# Mutations in a minibinder against a TlpA family protein disulfide reductase

The target is a TlpA family protein disulfide reductase from Hyphomicrobiales.

Target sequence: MRTNNARRLAILALAGIGLSAAGGFYATRGASGNSACVAARQTAERLKPLATGEVAALRIVDDPAPAPNLVFFADGGAPKKLADFKGKTVLVNIWATWCIPCRQEMPALDKLAGSVDPSKFEVVPINVDQRNPDKPRAFLQEIGVKHLDYFYDQSVNVFQDLKASTTVEGLPISVLVGPDGCALGVINGPADWASADAAALVKAALQR

Starting binder sequence: MDKFDELFKEVVGEPEDEEDERVYKILYKALKKIYEKNGGNLSPKEFKKLFYKNIPKFMSPEFLEEEEEEEEE

In silico complex, binder last:
């Protein structure tokens, strides 16, 4: 019996409304907020009443801060960074083919991506399968996605980077990021991204 | 067929390959325990909410790597 790799169940009991931004600071006067994300704070306030129904699990950030600059690859191996998407609102989605709820939500993510102007909004699904690099592509082809580009990170560092910056339980994990690169909200687990609730939330995120 | 088994098949689905079978076995055990703790007798909609609420913690890269081929007894 080998016990060197102890089981790691990152079971976090989620309590109410208490959002723990890294380095919480209760003084709110002057520059107590994140100065790079002032516009994102206004956006987040608009989103809070819309994180309901099918998107109720989306946790809107009270004091937005820059999202981690995730590093990954586009189809064909071109390097990408989350910063490359500044100017658009993006929904980052970390997924894998072995993640059953990830597969179940993928058609809804494709529908959402197709329902919004691609110059303003993008769904960025980043695959983290470490084996059989053709399996994720085959899956996307089989379900007939029309509006999603293929991105991947076989190192899985994108998952670790998110885990270092916010509460992450596992996959799927999605982060809504404003055009300034600031994180607006985080959801652990799947959602019906094709719902009217999701559409309303995304459209509100695009308002300036 | 057990009511849980019917709900699991309807909401979660069935495995397509060996990698899926491993994951489905883990999910089946975990969800059955949670289902029974919640009193059982859930509609498919209620079971789907239970599934989505609880499953991300079992869908982590670290967890699945450590559970691979462990406990064959």
């Amino acid at each position: 019996m080998r016990t060197n790799n102890a089981r790691r169940l990152a079971i976090l009991a989620l309590a109410g409304i208490g959002l723990s931004a890294a380095g919480g600071f209760y003084a709110t006067r002057g520059a107590s907020g994140n100065s790079a994300c002032v516009a994102a704070r206004q956006t987040a306030e608009r989103l809070k009443p819309l994180a309901t129904g099918e998107v109720a699990a989306l946790r809107i950030v009270d004091d937005p801060a820059p999202a981690p600059n995730l590093v990954f690859f586009a189809d064909g191996g071109a390097p990408k960074k989350l910063a490359d998407f500044k100017g658009k609102t993006v929904l980052v989605n970390i997924w894998a083919t072995w993640c059953i709820p990830c597969r179940q939500e993928m058609p809804a993510l494709d529908k959402l991506a197709g329902s919004v102007d691609p110059s303003k909004f993008e769904v960025v699904p980043i695959n983290v399968d470490q084996r059989n690099p053709d399996k994720p592509r085959a899956f996307l082809q089989e379900i007939g996605v029309k509006h999603l580009d293929y991105f991947y990170d076989q190192s899985v560092n994108v998952f670790q980077d998110l885990k270092a910056s916010t509460t992450v339980e596992g996959l799927p994990i999605s982060v809504l990021v404003g055009p300034d690169g600031c994180a607006l909200g985080v959801i652990n687990g799947p959602a019906d991204w094709a719902s009217a609730d999701a559409a309303a939330l995304v459209k509100a995120a695009l308002q300036r | 067929m057990d009511k849980f088994d019917e709900l699991f098949k309807e909401v979660v689905g069935e495995p397509e390959d060996e990698e899926d079978e491993r994951v489905y076995k883990i999910l089946y055990k975990a969800l059955k325990k949670i289902y029974e703790k919640n009193g059982g007798n859930l509609s498919p909609k209620e079971f789907k909410k239970l599934f989505y609420k609880n499953i991300p913690k079992f869908m982590s890269p670290e967890f699945l790597e450590e559970e691979e081929e462990e406990e064959e007894e």

All structures and binding changes here are computed by a model that scores predicted interfaces, and none is measured.

## Binder helices 4, 3 and 1

The first mutant carries P61M in helix 4, where binder Pro61 rests against target Trp98 and Phe159. Predicted binding is reduced, and the starting design remains the working design. The model cannot place Met61 reliably. A compact, rigid proline may fit beside these aromatic rings better than a long, flexible chain does.

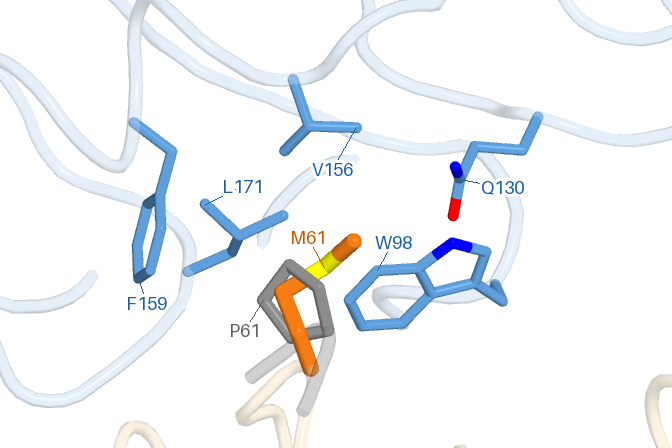
P61M near target Trp98, Phe159 and Leu171, with the old side chain in gray, the new one in orange and target residues in blue. The close-ups each come from a single predicted structure, whose polar contacts are dashed; a bond that most other predictions lack is treated as absent in the text.

F51Y adds a hydroxyl to binder Phe51, a helix 3 residue that only grazes target Ile100, Pro101 and Gln104. Predicted binding is improved, and this mutant becomes the working design. Tyr51 hydrogen-bonds to target Gln104, while binder Val11 and Tyr52 lose their bonds to it. Binder Pro56 also reaches target Gly170, and binder Val12 leaves target Ile100. Tyrosine probably suits this site by offering a polar tip to the glutamine while keeping a ring beside the nonpolar residues.

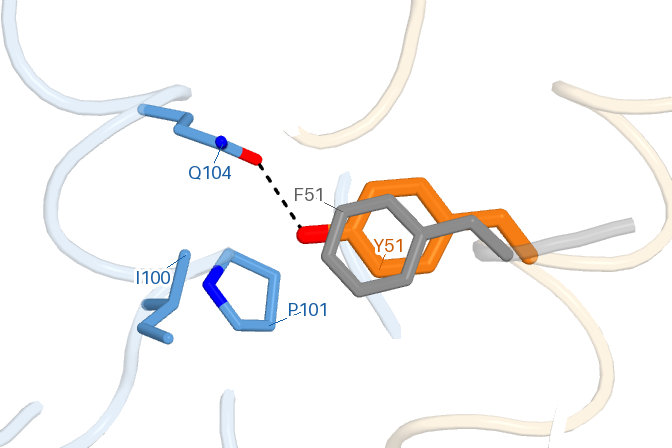
F51Y beside target Ile100, Pro101 and Gln104.

In helix 1, V12S replaces a valine whose backbone hydrogen-bonds to target Gln104. Predicted binding is essentially unchanged, and Val12 stays. Ser12 only brushes target Ile100 and Gln104. Among other shifts, the binder's Val11 backbone bonds to that glutamine again, Tyr51 lets go of it, and Val23 and Leu27 leave target Ile100. Gln104 appears able to exchange partners at little cost.

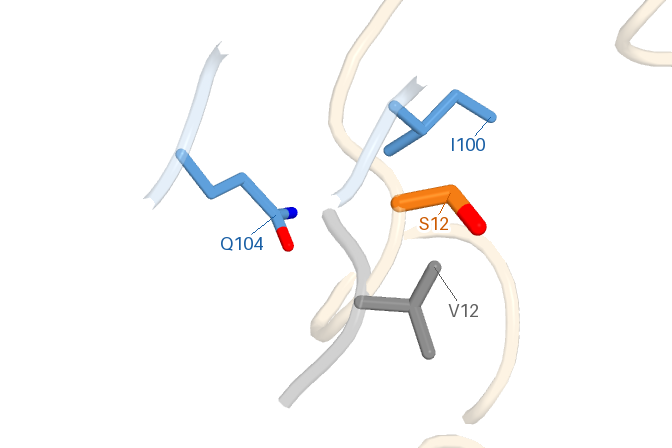
V12S beside target Ile100 and Gln104.

## Binder helix 2 and the Met59 loop

Binder Glu19, in helix 2, forms a salt bridge with target Lys135, and E19W substitutes a large, uncharged ring. The mutant scores below the working design and is dropped. Trp19 lies against target Trp98, but this aromatic contact apparently does not repay the lost charge pair.

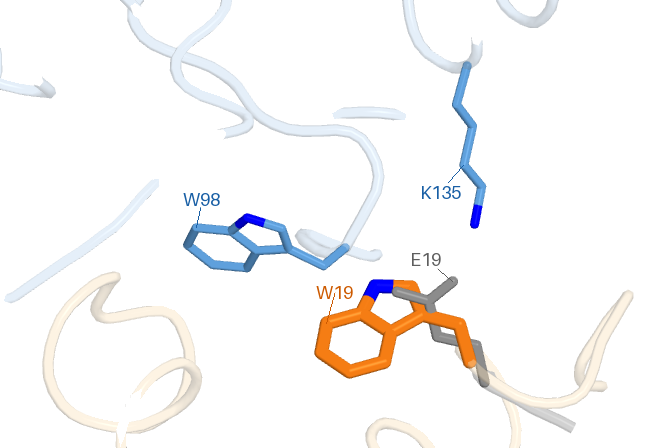
E19W with target Trp98 and Lys135.

M59F alters a binder loop residue that nestles against target Cys99, Pro101 and Leu171 and shares a backbone hydrogen bond with Leu171. The result is a predicted loss, so methionine is retained. Phe59 keeps these contacts and adds target Trp98 and Ile100, while binder Leu27 loses touch with Ile100. Touching more residues need not mean a better fit, and the rigid ring may adapt to this site less well than methionine.

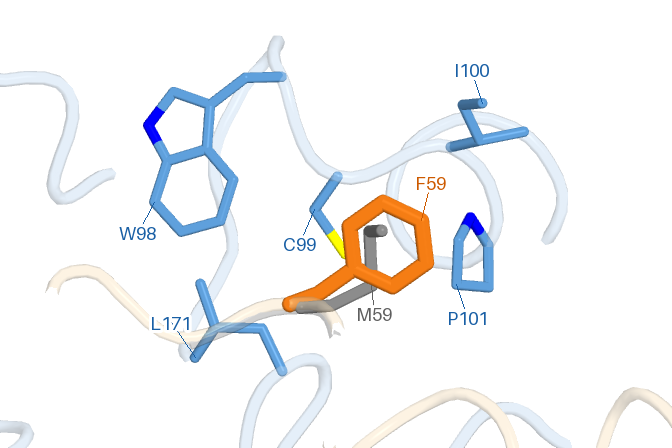
M59F among target Trp98, Cys99, Ile100, Pro101 and Leu171.

Y24D puts a small acid in place of binder Tyr24, which leans on target Ile100 from helix 2. This mutant is less likely to bind, by the model, and is set aside. Asp24 hardly reaches Ile100, and a charged group is probably a poor neighbor for that hydrocarbon side chain. Farther away, binder Glu62 loses its hydrogen bond to target Gln160, and binder Glu68 its salt bridge to target Arg131.

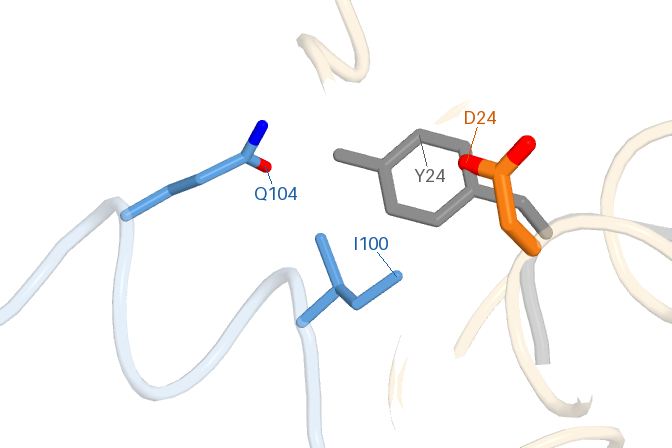
Y24D near target Ile100 and Gln104.

Also in helix 2, D20L removes the aspartate that pairs with target Arg103. The mutation brings a predicted gain and enters the working design. Leu20 settles against target Trp98 and Arg103, and binder Glu16 takes over the salt bridge, so the binder seems to gain nonpolar contact without leaving the arginine unpaired. In helix 3, binder Ile55 reaches target Pro190, and binder Pro56 trades its packing against target Gly170 for a backbone hydrogen bond. Binder Leu27 leaves target Ile100, and the bond from binder Tyr51 to target Gln104 lapses, so that bond is not essential in every design.

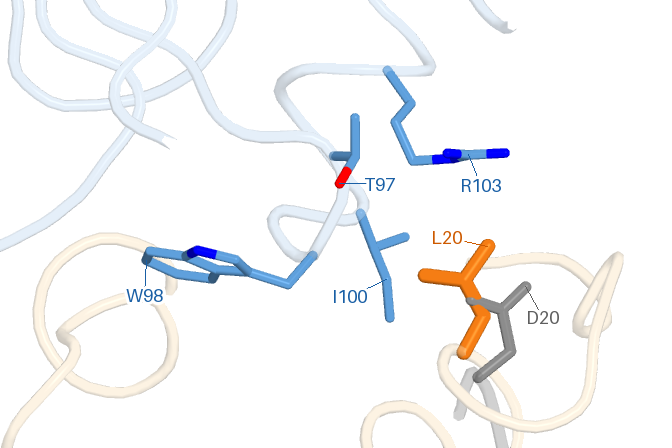
D20L beside target Thr97, Trp98, Ile100 and Arg103.

## The interface edges at target Glu54 and Lys163

Y52R changes binder Tyr52 in helix 3, which at this stage rests on target Pro190. The mutant is superior by the score and becomes the working design. Arg52 keeps the proline contact and forms a salt bridge with target Glu54. Arginine plausibly serves both purposes, with a hydrocarbon stem for the proline and a positive tip for the acid. Binder Tyr51 also regains its bond to target Gln104, and binder Pro56 and Lys57 lie against target Gly170 and Glu169, respectively.

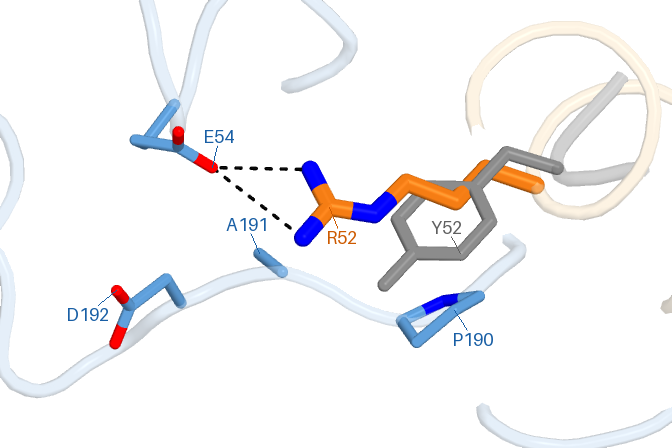
Y52R with target Glu54, Pro190, Ala191 and Asp192.

E62Y places an aromatic ring in helix 4, where binder Glu62 now makes only glancing contact with target Lys163. Predicted binding is sharply reduced, and the glutamate stays. The position of Tyr62 is too uncertain to assign contacts. Losing a negative charge near the lysine may contribute, but the contacts do not explain so large a drop.

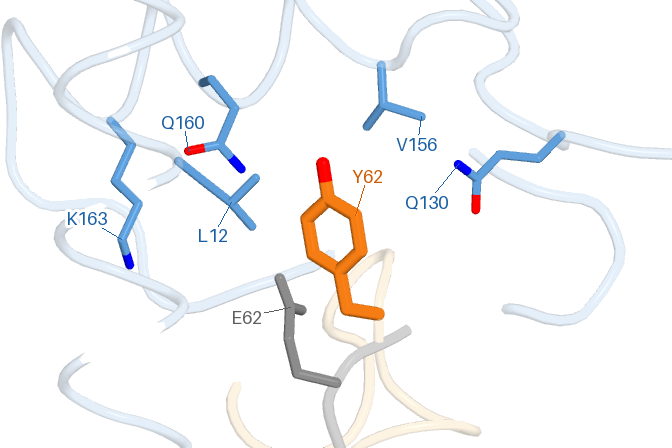
E62Y near target Val156, Gln160 and Lys163.

## Binder helix 2 and the C-terminal helix

Binder Tyr28, in helix 2, has no persistent contact with the target, and Y28K turns it into a lysine. The mutant scores about level with the working design and is not adopted. Lys28 likewise stays clear of the target, which may explain the tolerance. Binder Arg52 adds a hydrogen bond to the backbone of target Glu54, with no evident benefit.

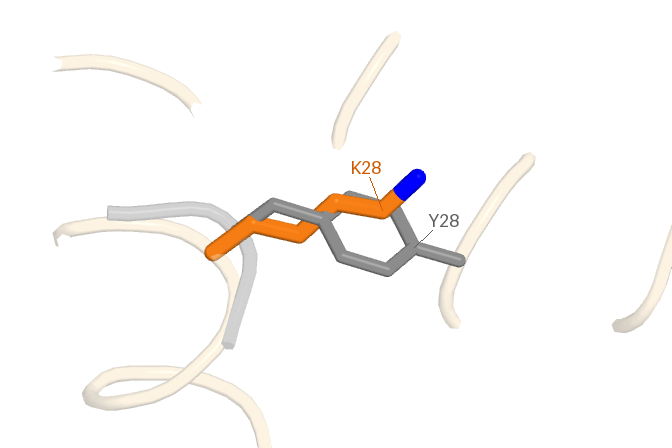
Y28K, with no target residue close enough to be drawn.

Y24W enlarges the binder ring that lies against target Ile100. Predicted binding is about the same, and Tyr24 is kept. Trp24 only skims Ile100, but binder Val12 moves against that residue and the binder's Val11 backbone bonds to target Gln104. Since aspartate also loosened the Ile100 contact and fared worse, a large, uncharged side chain may matter more here than close packing.

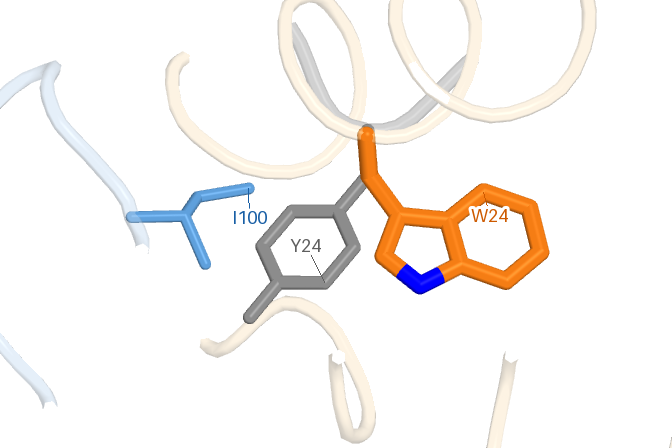
Y24W beside target Ile100.

E19D shortens the binder acid that pairs with target Lys135. The model finds no clear change in binding, so Glu19 remains. Asp19 preserves the salt bridge, although binder Asp17 loses its own to the same lysine. Together with the tryptophan mutant, this suggests that charge matters more than length at position 19.

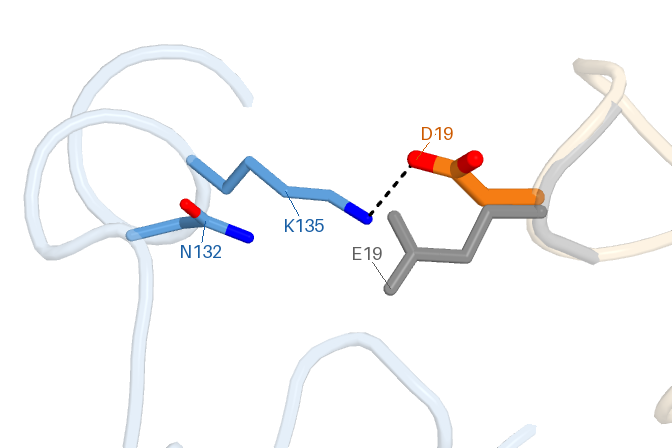
E19D near target Asn132 and Lys135.

E70K reverses a charge in the glutamate-rich end of helix 4, where binder Glu70 makes no lasting contact with the target. The mutant scores above the working design and replaces it. Lys70 makes no lasting contact either, so the contacts do not explain the predicted gain. One possibility is reduced repulsion among the binder's own glutamates.

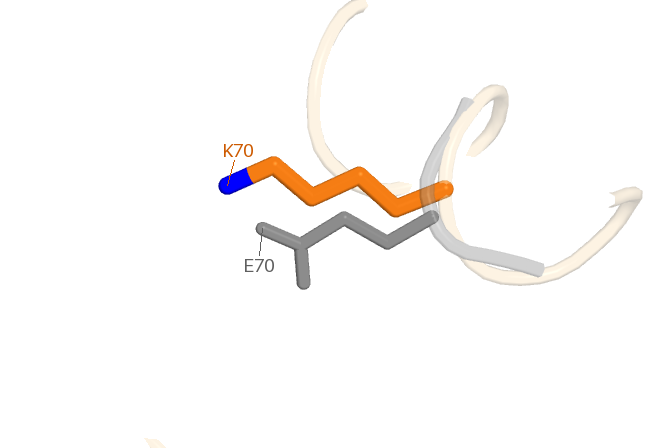
E70K, with no target residue near enough to show.

## Target Gln104, Lys163 and the periphery

Y51I exchanges binder Tyr51, hydrogen-bonded to target Gln104, for a shorter, branched side chain. The predicted loss is large, and tyrosine is retained. Ile51 does not engage the target. Binder Arg52 also loses its salt bridge to target Glu54, binder Ile55 leaves target Pro190, and binder Met59 no longer presses against target Leu171. Some contacts appear elsewhere, including a salt bridge from binder Glu62 to target Lys163. The ring may help seat helix 3 and the following loop, with the hydroxyl adding an advantage over phenylalanine.

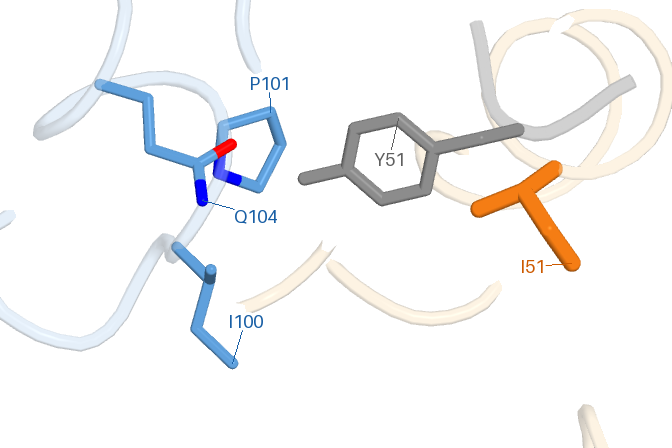
Y51I beside target Ile100, Pro101 and Gln104.

E62M removes the charge from binder Glu62, which here lightly touches target Phe159, Gln160 and Lys163. The mutant is inferior by the score and is discarded. Met62 forms no stable contact with the target. Both uncharged replacements lower predicted binding, suggesting that an acid near Lys163 helps even without a steady salt bridge.

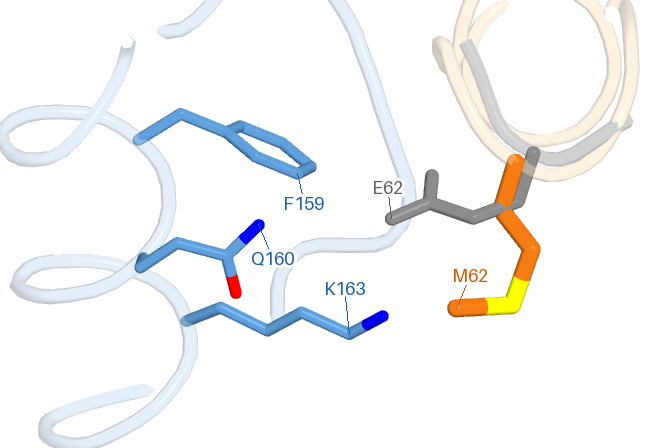
E62M near target Phe159, Gln160 and Lys163.

G13P stiffens the binder loop after helix 1, at a glycine with no consistent target contact. Predicted binding is effectively unchanged, and Gly13 stays. Pro13 meets target Ile100 and Gln104, and the backbone bond to Gln104 passes from binder Val12 to Val11. Binder Val12 replaces Tyr24 against target Ile100, while binder Arg52 comes off target Pro190. The gains and losses seem to cancel.

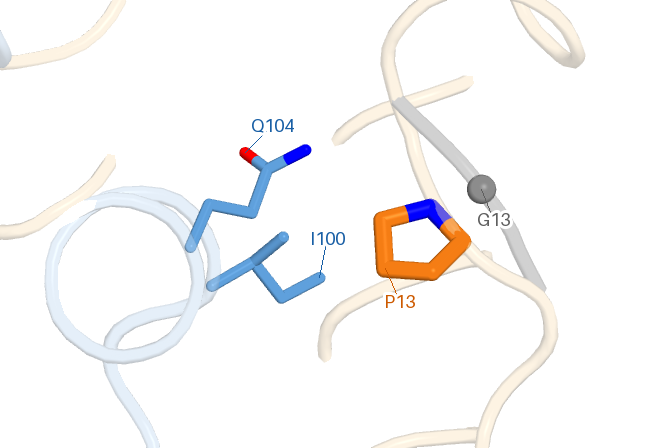
G13P beside target Ile100 and Gln104.

K37E reverses the charge of binder Lys37, a helix 2 residue that does not engage the target. The mutant scores about the same as the working design and is not carried forward. Glu37 also stays out of the interface, which probably explains why its charge matters little.

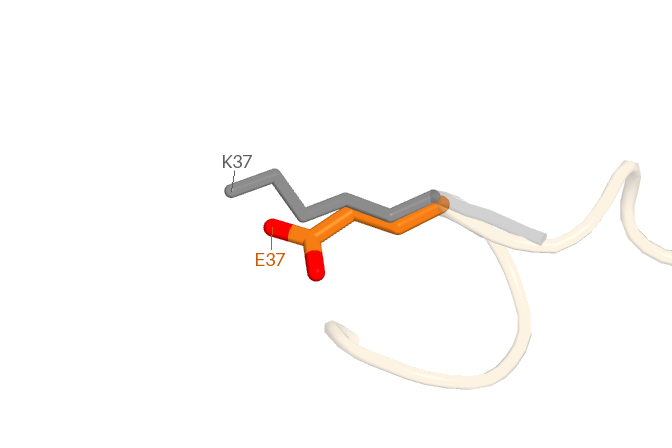
K37E, with no target residue within drawing distance.

## The assembled interface

The best design carries D20L/F51Y/Y52R/E70K. It scores far above the starting design, and its interface is predicted with confidence.

Final binder sequence: MDKFDELFKEVVGEPEDEELERVYKILYKALKKIYEKNGGNLSPKEFKKLYRKNIPKFMSPEFLEEEEEKEEE

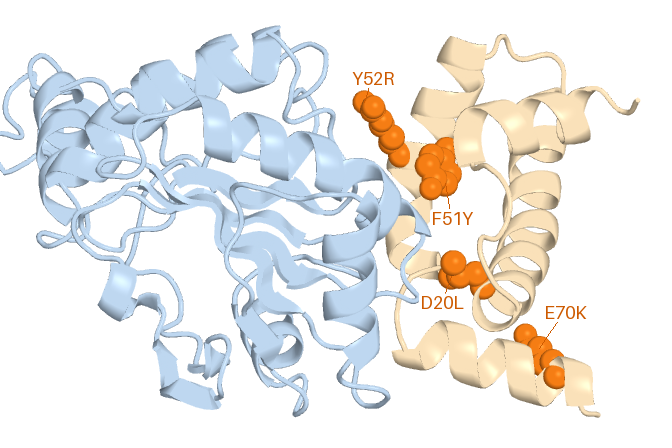
The whole final complex, with the target in pale blue, the binder in pale orange and the side chains that differ from the start as orange spheres.

The predictions favor nonpolar cover over the target's Trp98 to Pro101 stretch. Binder Leu20, Pro61 and Leu64 meet target Trp98, binder Val23 and Tyr24 cover target Ile100, and binder Ile55 spans target Pro101 and Pro190. Binder Met59 fits against target Cys99, Pro101 and Leu171, with a backbone bond to Leu171, and binder Pro56 lies along target Gly170, Asn188 and Gly189. At binder position 24, either tyrosine or tryptophan serves.

Around this core, the predictions favor matched polar partners: tyrosine at binder position 51 for target Gln104, arginine at 52 for target Glu54, an acid at 19 for target Lys135, and glutamate at 62 near target Lys163. Leucine is preferred at 20, with binder Glu16 available to pair with target Arg103. Lysine at 70 is also favored, for reasons that remain unclear.

The predictions disfavor replacing the binder's acids at 19 and 62 with large uncharged residues, putting aspartate at 24, and exchanging the ring at 51 for isoleucine. They also disfavor phenylalanine at 59, despite its added contacts, and methionine in place of the proline at 61.